Designing a minibinder against an InsJ-like protein

The target is the bacterial insertion element IS150 protein InsJ-like helix-turn-helix domain-containing protein.

Target sequence: MPKGKAKKRYTGEFKQQVVEAMQTEKLSYSEAARQFHVSDHKSVAQWERIYLEEGPEGLYVERRGRASAASGTQKERNPKLNKKVEEDLIAENQRLRAEVDYLKKLNALVLEEERRDKRRK

Starting binder sequence: SPEFLAGARTIEDVDLAFLQEAARAGEESVAALERVLRLYDRLHGRIIREFRREGQEIAAAEVTEAYEDTRRTLLAMVRRAERAERAAQ

Predicted complex (target, then binder):
């Protein structure tokens, strides 16, 4: 099966298309990743953050995967910490939505079981 | 009767309620405990299928993980009750 850590390279044009479509169609990060075949929905969240903070031009900046996570022009801010916090908040939001939807479905099924119990089997 | 689920506000509340009902039912009989496990499976099988049909893959995965975890405990309770019933013969 596929390696879970392999990353595809995406062009700035594609990233911009994904973010703009996601906003227009009101897709979640996971829905956008599925629709556009992005292997990791966290990449979509990262692209949206860059788009909102730096504009679409930020999506055309090549990121160096070797040795250069701390480029010499990097600000004193901790972008990895902000990204981690944002990713954690997105994941927690998705978890809470799933939990609410679960309870709605459960309550409907519980009502079905109560009707079954009243018939006495 | 699913009245023991009243007031549950989280997945964890539901799972705890099932574990507590299973413990109570097991004191009555293995059959009562097995009915609790069957109800748990029926409810969660439906919920997971509905999430998948709706394309909610993250929700389906999270509910599946919690369901499988608690189901292991419920099944162990059934096996323990079966052993205790045989030992009383």
């Amino acid at each position: 099966m596929p390696k879970g850590k392999a990353k595809k390279r995406y062009t700035g044009e594609f990233k911009q298309q994904v973010v703009e479509a996601m906003q227009t169609e009101k897709l979640s990060y996971s829905e956008a990743a599925r629709q556009f075949h992005v292997s990791d929905h966290k990449s979509v969240a990262q692209w949206e953050r860059i788009y909102l903070e730096e504009g679409p031009e930020g999506l055309y900046v090549e990121r160096r995967g070797r040795a250069s996570a701390a480029s010499g022009t990097q600000k004193e801010r901790n972008p990895k910490l902000n990204k981690k916090v944002e990713e954690d908040l997105i994941a927690e939001n998705q978890r809470l939505r799933a939990e609410v939807d679960y309870l709605k479905k459960l309550n409907a099924l519980v009502l079905e079981e109560e009707r079954r119990d009243k018939r006495r089997k | 009767s699913p009245e023991f689920l009243a007031g549950a506000r989280t997945i964890e509340d539901v799972d705890l309620a099932f574990l507590q009902e299973a413990a109570r039912a097991g004191e009555e009989s293995v059959a009562a405990l097995e009915r609790v496990l069957r109800l748990y499976d029926r409810l969660h099988g439906r919920i997971i299928r509905e999430f998948r049909r709706e394309g909610q893959e993250i929700a389906a995965a999270e509910v599946t993980e919690a369901y499988e975890d608690t189901r292991r405990t419920l099944l162990a309770m059934v096996r323990r009750a079966e052993r205790a019933e045989r030992a009383a013969q």

All structures and effects on binding here are computed, not measured, and reflect how a predictive model rates each interface.

1. Q: In the starting binder, loop residue Pro2 contacts target Val110 and Glu114, Gln20 (helix 1) has no steady partner, and in helix 3 Ala59 meets target Ala98 while Glu62 grazes target Arg95 and Ala98. What do Pro2→Tyr, Gln20→Arg, Ala59→Gly and Glu62→Leu do?

A: They bring a predicted gain, so this candidate becomes the parent sequence, the base for further changes until another beats it. Tyr2 adds target Glu113 and a hydrogen bond to Asp117, Arg20 hydrogen-bonds to the target backbone at Met22 and Leu27, and Leu62 rests against target Arg95. The binder shifts, bringing helix 1 against target Tyr29 and Leu52. The broader interface probably helps, though no single change can be credited.

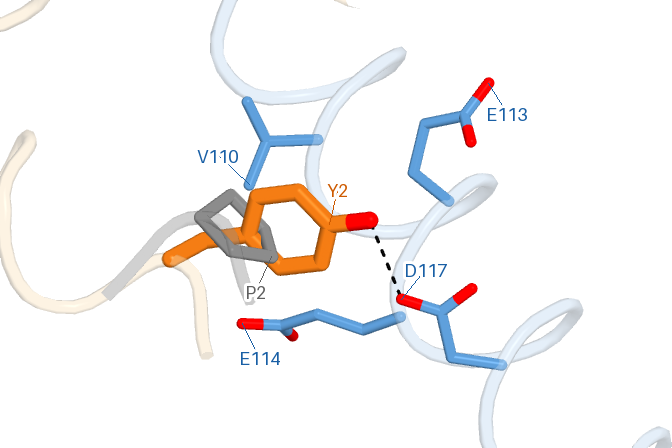
Pro2→Tyr, with the old binder overlaid on the new pose: old side chain gray, new one orange, and target Val110, Glu113, Glu114 and Asp117 blue. Here and below, any dashes link polar atoms that lie close in one sampled model; the text follows the consensus of the predictions, so the two can differ.

2. Q: Binder Glu12 and Leu16 touch target Tyr29; in helix 2, Leu43 touches target Leu106 and Leu109, and Glu50 forms a salt bridge with target Lys105. How do Glu12→Leu, Leu16→Met, Leu43→Ser and Glu50→Arg fare?

A: The candidate comes out far behind in the prediction and cannot be placed reliably. Lost hydrophobic contact and a positive charge facing target Lys105 are both plausible causes.

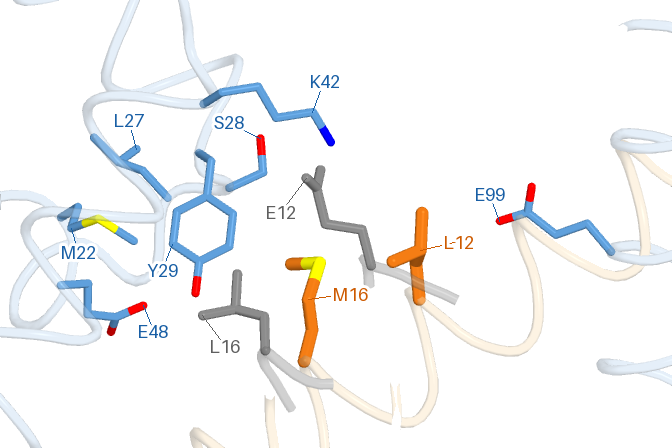
Leu16→Met and Glu12→Leu, overlaid on the parent pose near target Leu27, Ser28 and Tyr29.

3. Q: Binder Leu19 lies against target Leu52, and binder Arg42 pairs with target Glu113. What follows from Leu19→Arg and Arg42→Gln?

A: The pair is predicted to impair binding. Arg19 gains bonds to target Tyr29 and Glu48, but Gln42 has no steady partner and binder Thr73 leaves target Arg49. The new polar contacts apparently fail to repay these losses.

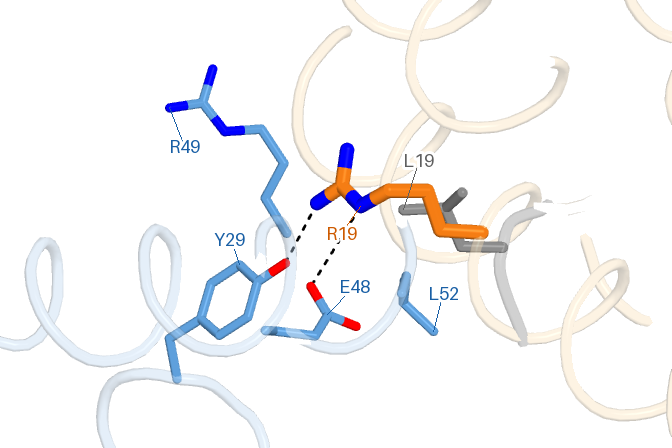
Leu19→Arg beside target Tyr29, Glu48, Arg49 and Leu52.

4. Q: Binder Ile58, in helix 3, contacts target Gln94. What does Ile58→Glu do?

A: It is predicted to be harmful. Glu58 only brushes that glutamine, and the salt bridge from binder Glu50 to target Lys105 disappears. A nonpolar side chain may seat this edge better.

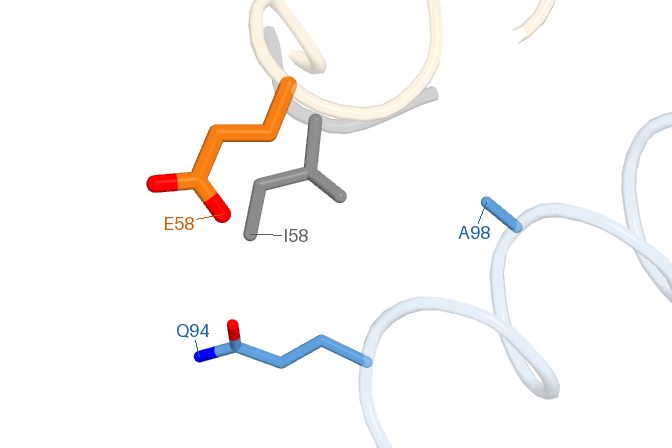
Ile58→Glu near target Gln94 and Ala98.

5. Q: Binder Gly59 scarcely reaches target Ala98. What about Gly59→Phe?

A: The change is predicted to be harmless but no improvement, and is not kept. Phe59 meets target Arg97 and Ala98 while binder Leu62 loses target Arg95, possibly an even trade.

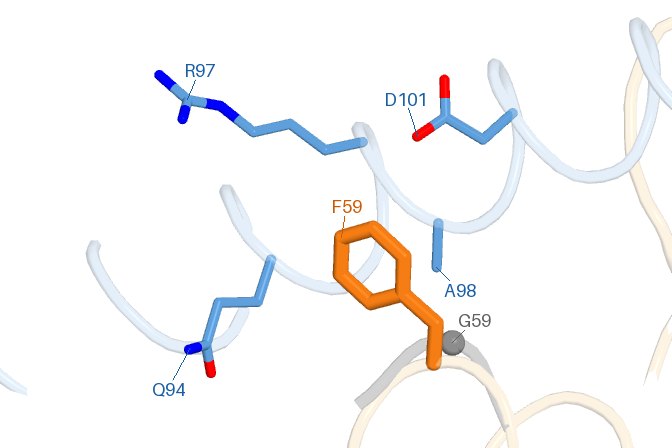
Gly59→Phe with target Gln94, Arg97, Ala98 and Asp101.

6. Q: Binder Val14, in helix 1, nestles against target Tyr102 and Leu106. How does Val14→Glu fare?

A: The predicted loss is large, and no dependable complex emerges. This hydrophobic patch probably cannot compensate a carboxylate for the water it must shed.

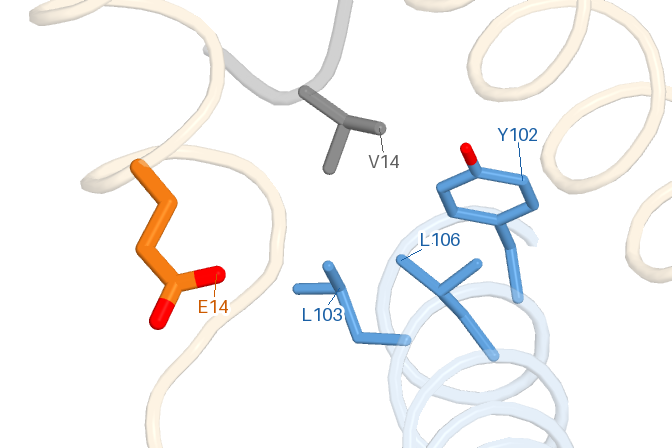
Val14→Glu, overlaid on the parent pose by target Tyr102, Leu103 and Leu106.

7. Q: Binder Arg20 bonds to the backbone of target Met22 and Leu27, while Gly59 grazes target Ala98. What comes of Arg20→Tyr and Gly59→Ile?

A: This candidate is inferior by the score. Ile59 contacts target Ala98, but Tyr20 merely skims target Glu48. Since position 59 tolerates phenylalanine, the lost backbone bonds are the likelier cause.

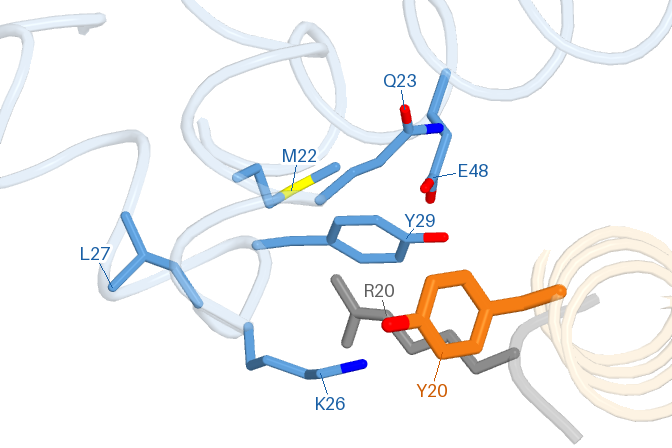
Arg20→Tyr with target Met22, Lys26, Leu27 and Glu48.

8. Q: Binder Asp15 grazes target Arg49, Arg42 and Glu50 pair with target Glu113 and Lys105, and Ile47 sits among target Tyr102, Lys105, Leu106 and Leu109. What do Asp15→Trp, Arg42→His, Ile47→Ser and Glu50→Tyr do?

A: They are predicted to impair binding severely, leaving the binder's placement uncertain. Removing a central hydrophobic side chain along with flanking salt bridges could explain this.

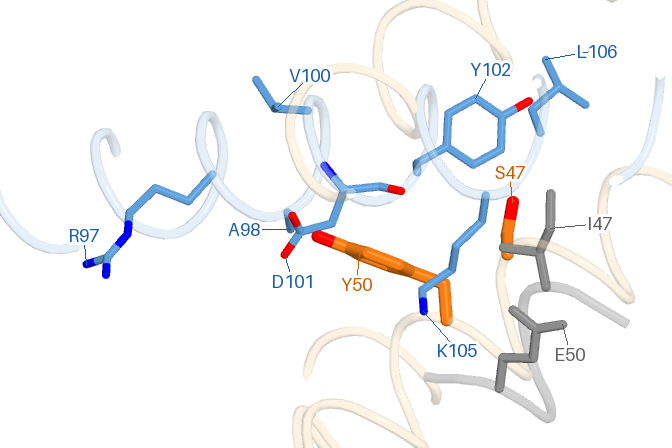
Ile47→Ser and Glu50→Tyr, overlaid on the parent pose near target Tyr102, Lys105 and Leu106.

9. Q: Binder Tyr2 bonds to target Asp117, Leu16 touches target Tyr29, Phe51 meets target Asp101, Tyr102 and Lys105, and Met77 touches target Leu52. How do Tyr2→Phe, Leu16→Tyr, Phe51→Tyr and Met77→Gln fare?

A: They come out behind in the prediction. Tyr51 and Gln77 gain hydrogen bonds, but Phe2 loses target Asp117, Tyr16 moves to target Arg49, and binder Glu12 and Arg20 shed contacts. Those losses seem to outweigh the additions.

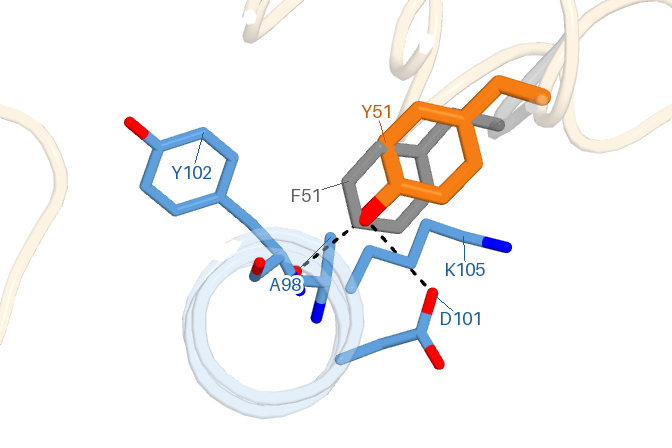
Phe51→Tyr among target Ala98, Asp101, Tyr102 and Lys105.

10. Q: Binder His44, in helix 2, hydrogen-bonds to target Tyr102, while binder Tyr2, Leu16 and Arg20 engage target Asp117, Tyr29 and Leu27, respectively. What follows from Tyr2→Arg, Leu16→Lys, Arg20→Met and His44→Ile?

A: A large predicted loss follows, with no trustworthy binding arrangement. Several hydrogen-bonding side chains change together, so the blame cannot be apportioned.

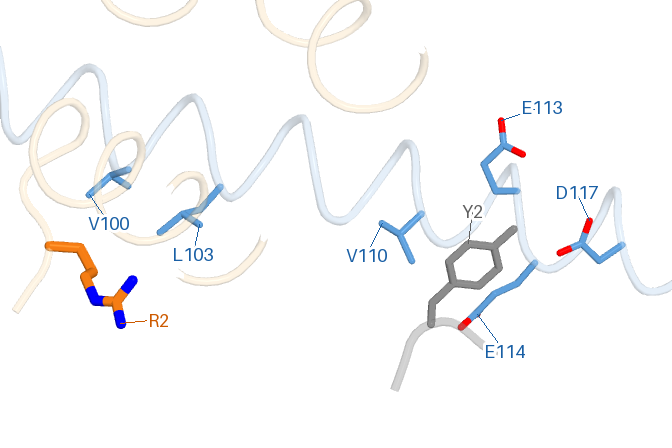
Tyr2→Arg, overlaid on the parent pose near target Val110, Glu113, Glu114 and Asp117.

11. Q: Binder Arg80, in helix 3, leans on target Glu54. What does Arg80→Phe do?

A: It is predicted to be harmful. Phe80 finds no lasting partner, and binder Glu12, Leu19 and Arg20 lose contacts. A positive side chain beside this acidic spot may steady the neighboring interface.

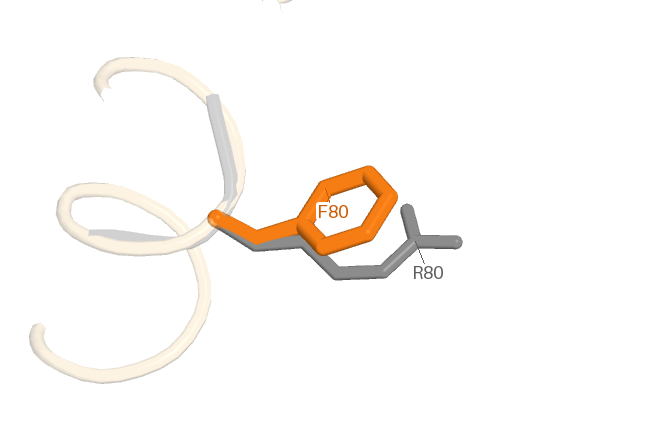
Arg80→Phe, with the old binder overlaid on the new pose.

12. Q: Binder Leu16 touches target Tyr29, and binder Glu50 pairs with target Lys105. What about Leu16→Phe with Glu50→Arg?

A: The candidate is far inferior by the score. Phe16 adds target Ala45, but Arg50 cannot keep the salt bridge, and binder Glu12, Leu19 and Arg20 give up contacts. Charge reversal and crowding along helix 1 may both contribute.

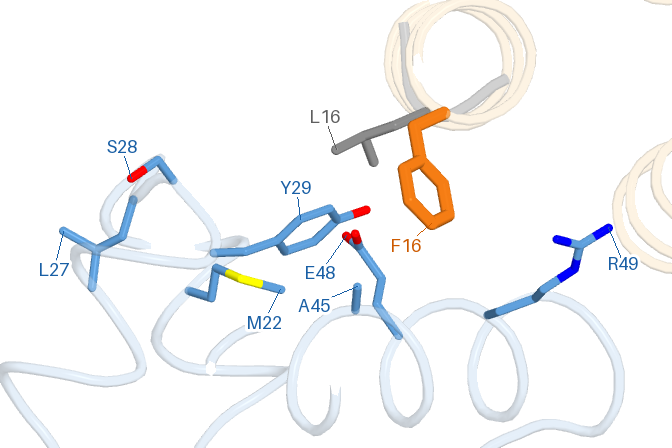
Leu16→Phe near target Tyr29, Ala45, Glu48 and Arg49.

13. Q: Binder Arg20 holds the target backbone at Met22 and Leu27, and binder Ala76 touches target Glu53. How do Arg20→Phe and Ala76→Leu fare?

A: They fall far behind in the prediction. The binder shifts, with Phe20 meeting target Lys42 and Leu76 meeting target Arg49 and Leu52, while binder Tyr2 and Ile11 lose contacts. Either new hydrophobic side chain might favor this altered fit.

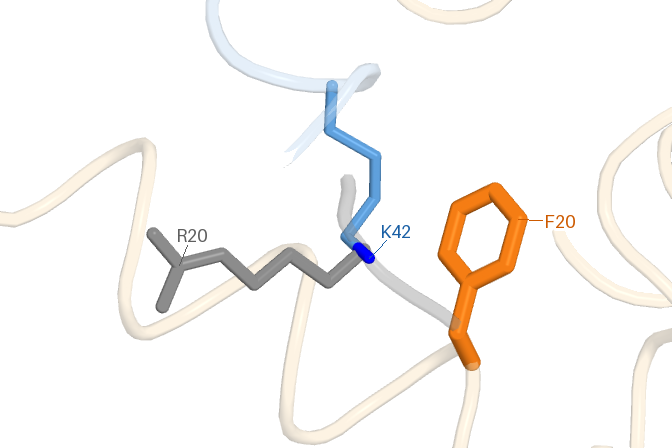
Arg20→Phe by target Lys42, with the old binder overlaid on the new pose.

14. Q: Gly7, in the binder's opening loop, has no regular target partner. What does Gly7→Asn do?

A: It is predicted to impair binding. Asn7 also lacks a partner, and binder Leu16 gains target Ser28, so the contacts do not explain the result.

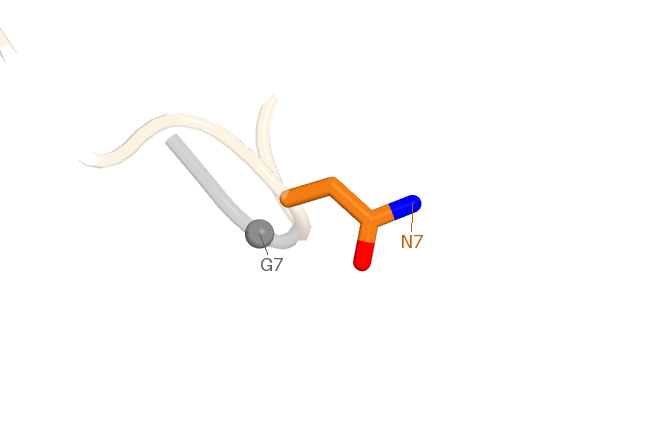
Gly7→Asn, with no target residue near enough to show.

15. Q: Binder Arg9 brushes target Leu103, and binder Ile11 lies against target Glu99 and Tyr102. What comes of Arg9→Ile and Ile11→Lys?

A: The result is a predicted loss. Both positions keep their contacts, but binder His44 loses target Tyr102 and binder Glu50 loses its salt bridge. A charge near that tyrosine may unsettle helix 2, though neither change is tested alone.

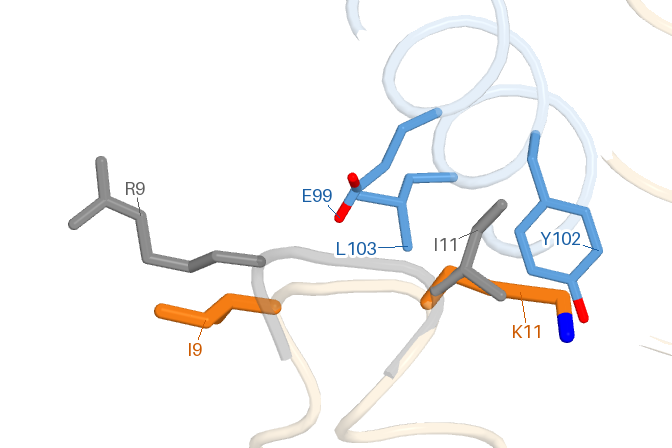
Ile11→Lys and Arg9→Ile with target Glu99, Tyr102 and Leu103.

16. Q: Binder Leu16 rests against target Tyr29. How does Leu16→Gln fare?

A: It is predicted to improve binding and enters the parent sequence. Gln16 keeps target Tyr29, adds target Ser28 and hydrogen-bonds to the backbone of target Leu27. Its amide probably suits this loop's available backbone.

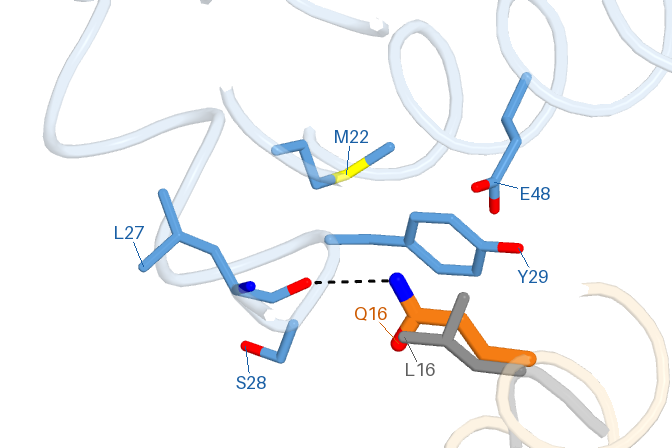
Leu16→Gln beside target Leu27, Ser28 and Tyr29.

17. Q: Binder Gln16 now engages target Leu27, Ser28 and Tyr29. What does Gln16→Ser do?

A: It is inferior by the score, so Gln16 stays. Ser16 retains only target Tyr29, and binder Arg20 loses target Lys26. Serine is presumably too short to make the backbone bond.

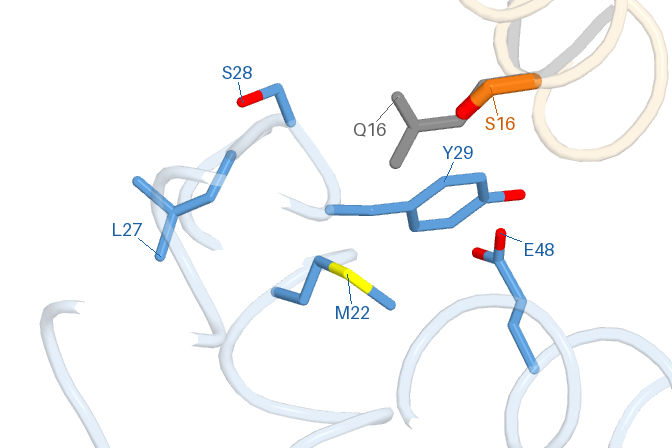
Gln16→Ser beside target Leu27, Ser28 and Tyr29.

18. Q: Binder Ala23, in helix 1, just reaches target Leu52, and binder Ile47 contacts target Tyr102, Lys105, Leu106 and Leu109. What follows from Ala23→Leu and Ile47→Met?

A: The pair comes out ahead in the prediction and is kept. Leu23 settles against target Leu52, Met47 retains isoleucine's partners, and binder Arg80 gains target Glu53. Fuller hydrophobic contact is a likely reason, though either change could be responsible.

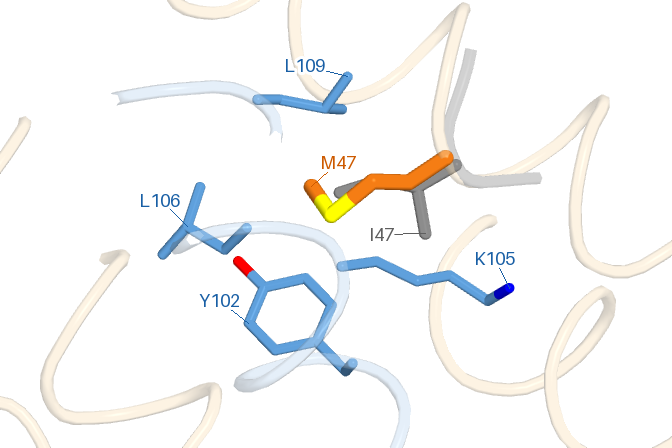
Ile47→Met among target Tyr102, Lys105, Leu106 and Leu109.

Candidate 18 is the best overall, far ahead of the start in the prediction. It carries Pro2→Tyr, Leu16→Gln, Gln20→Arg, Ala23→Leu, Ile47→Met, Ala59→Gly and Glu62→Leu.

Final sequence: SYEFLAGARTIEDVDQAFLREALRAGEESVAALERVLRLYDRLHGRMIREFRREGQEIGAALVTEAYEDTRRTLLAMVRRAERAERAAQ

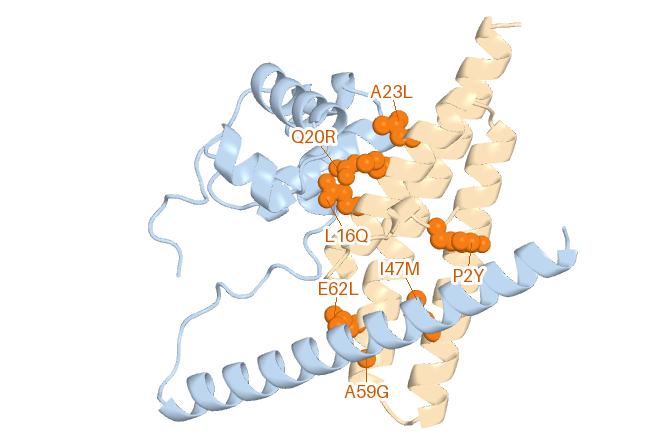
The final complex, with the target pale blue, the binder pale orange and side chains that differ from the start as orange spheres.

The predictions favor a binder that covers target Tyr102, Leu106 and Leu109 with nonpolar side chains, here Ile11, Val14, Leu43, Met47 and Phe51. Around this core, the favored designs keep hydrogen bonds from binder His44 and Tyr2 to target Tyr102 and Asp117, and salt bridges from binder Glu50 and Arg42 to target Lys105 and Glu113.

On the second surface, they favor long hydrogen-bond donors, binder Gln16 and Arg20, at the backbone of target Leu27. They also favor leucines at binder positions 19 and 23 against target Leu52, and binder Arg80 beside target Glu53 and Glu54.

The predictions argue against glutamate at binder positions 14 and 58, asparagine at 7, serine at 16 and phenylalanine at 80. Aromatics at 16 or 20, serine at 43 or 47 and arginine at 50 also look unfavorable, though that evidence comes only from combined changes.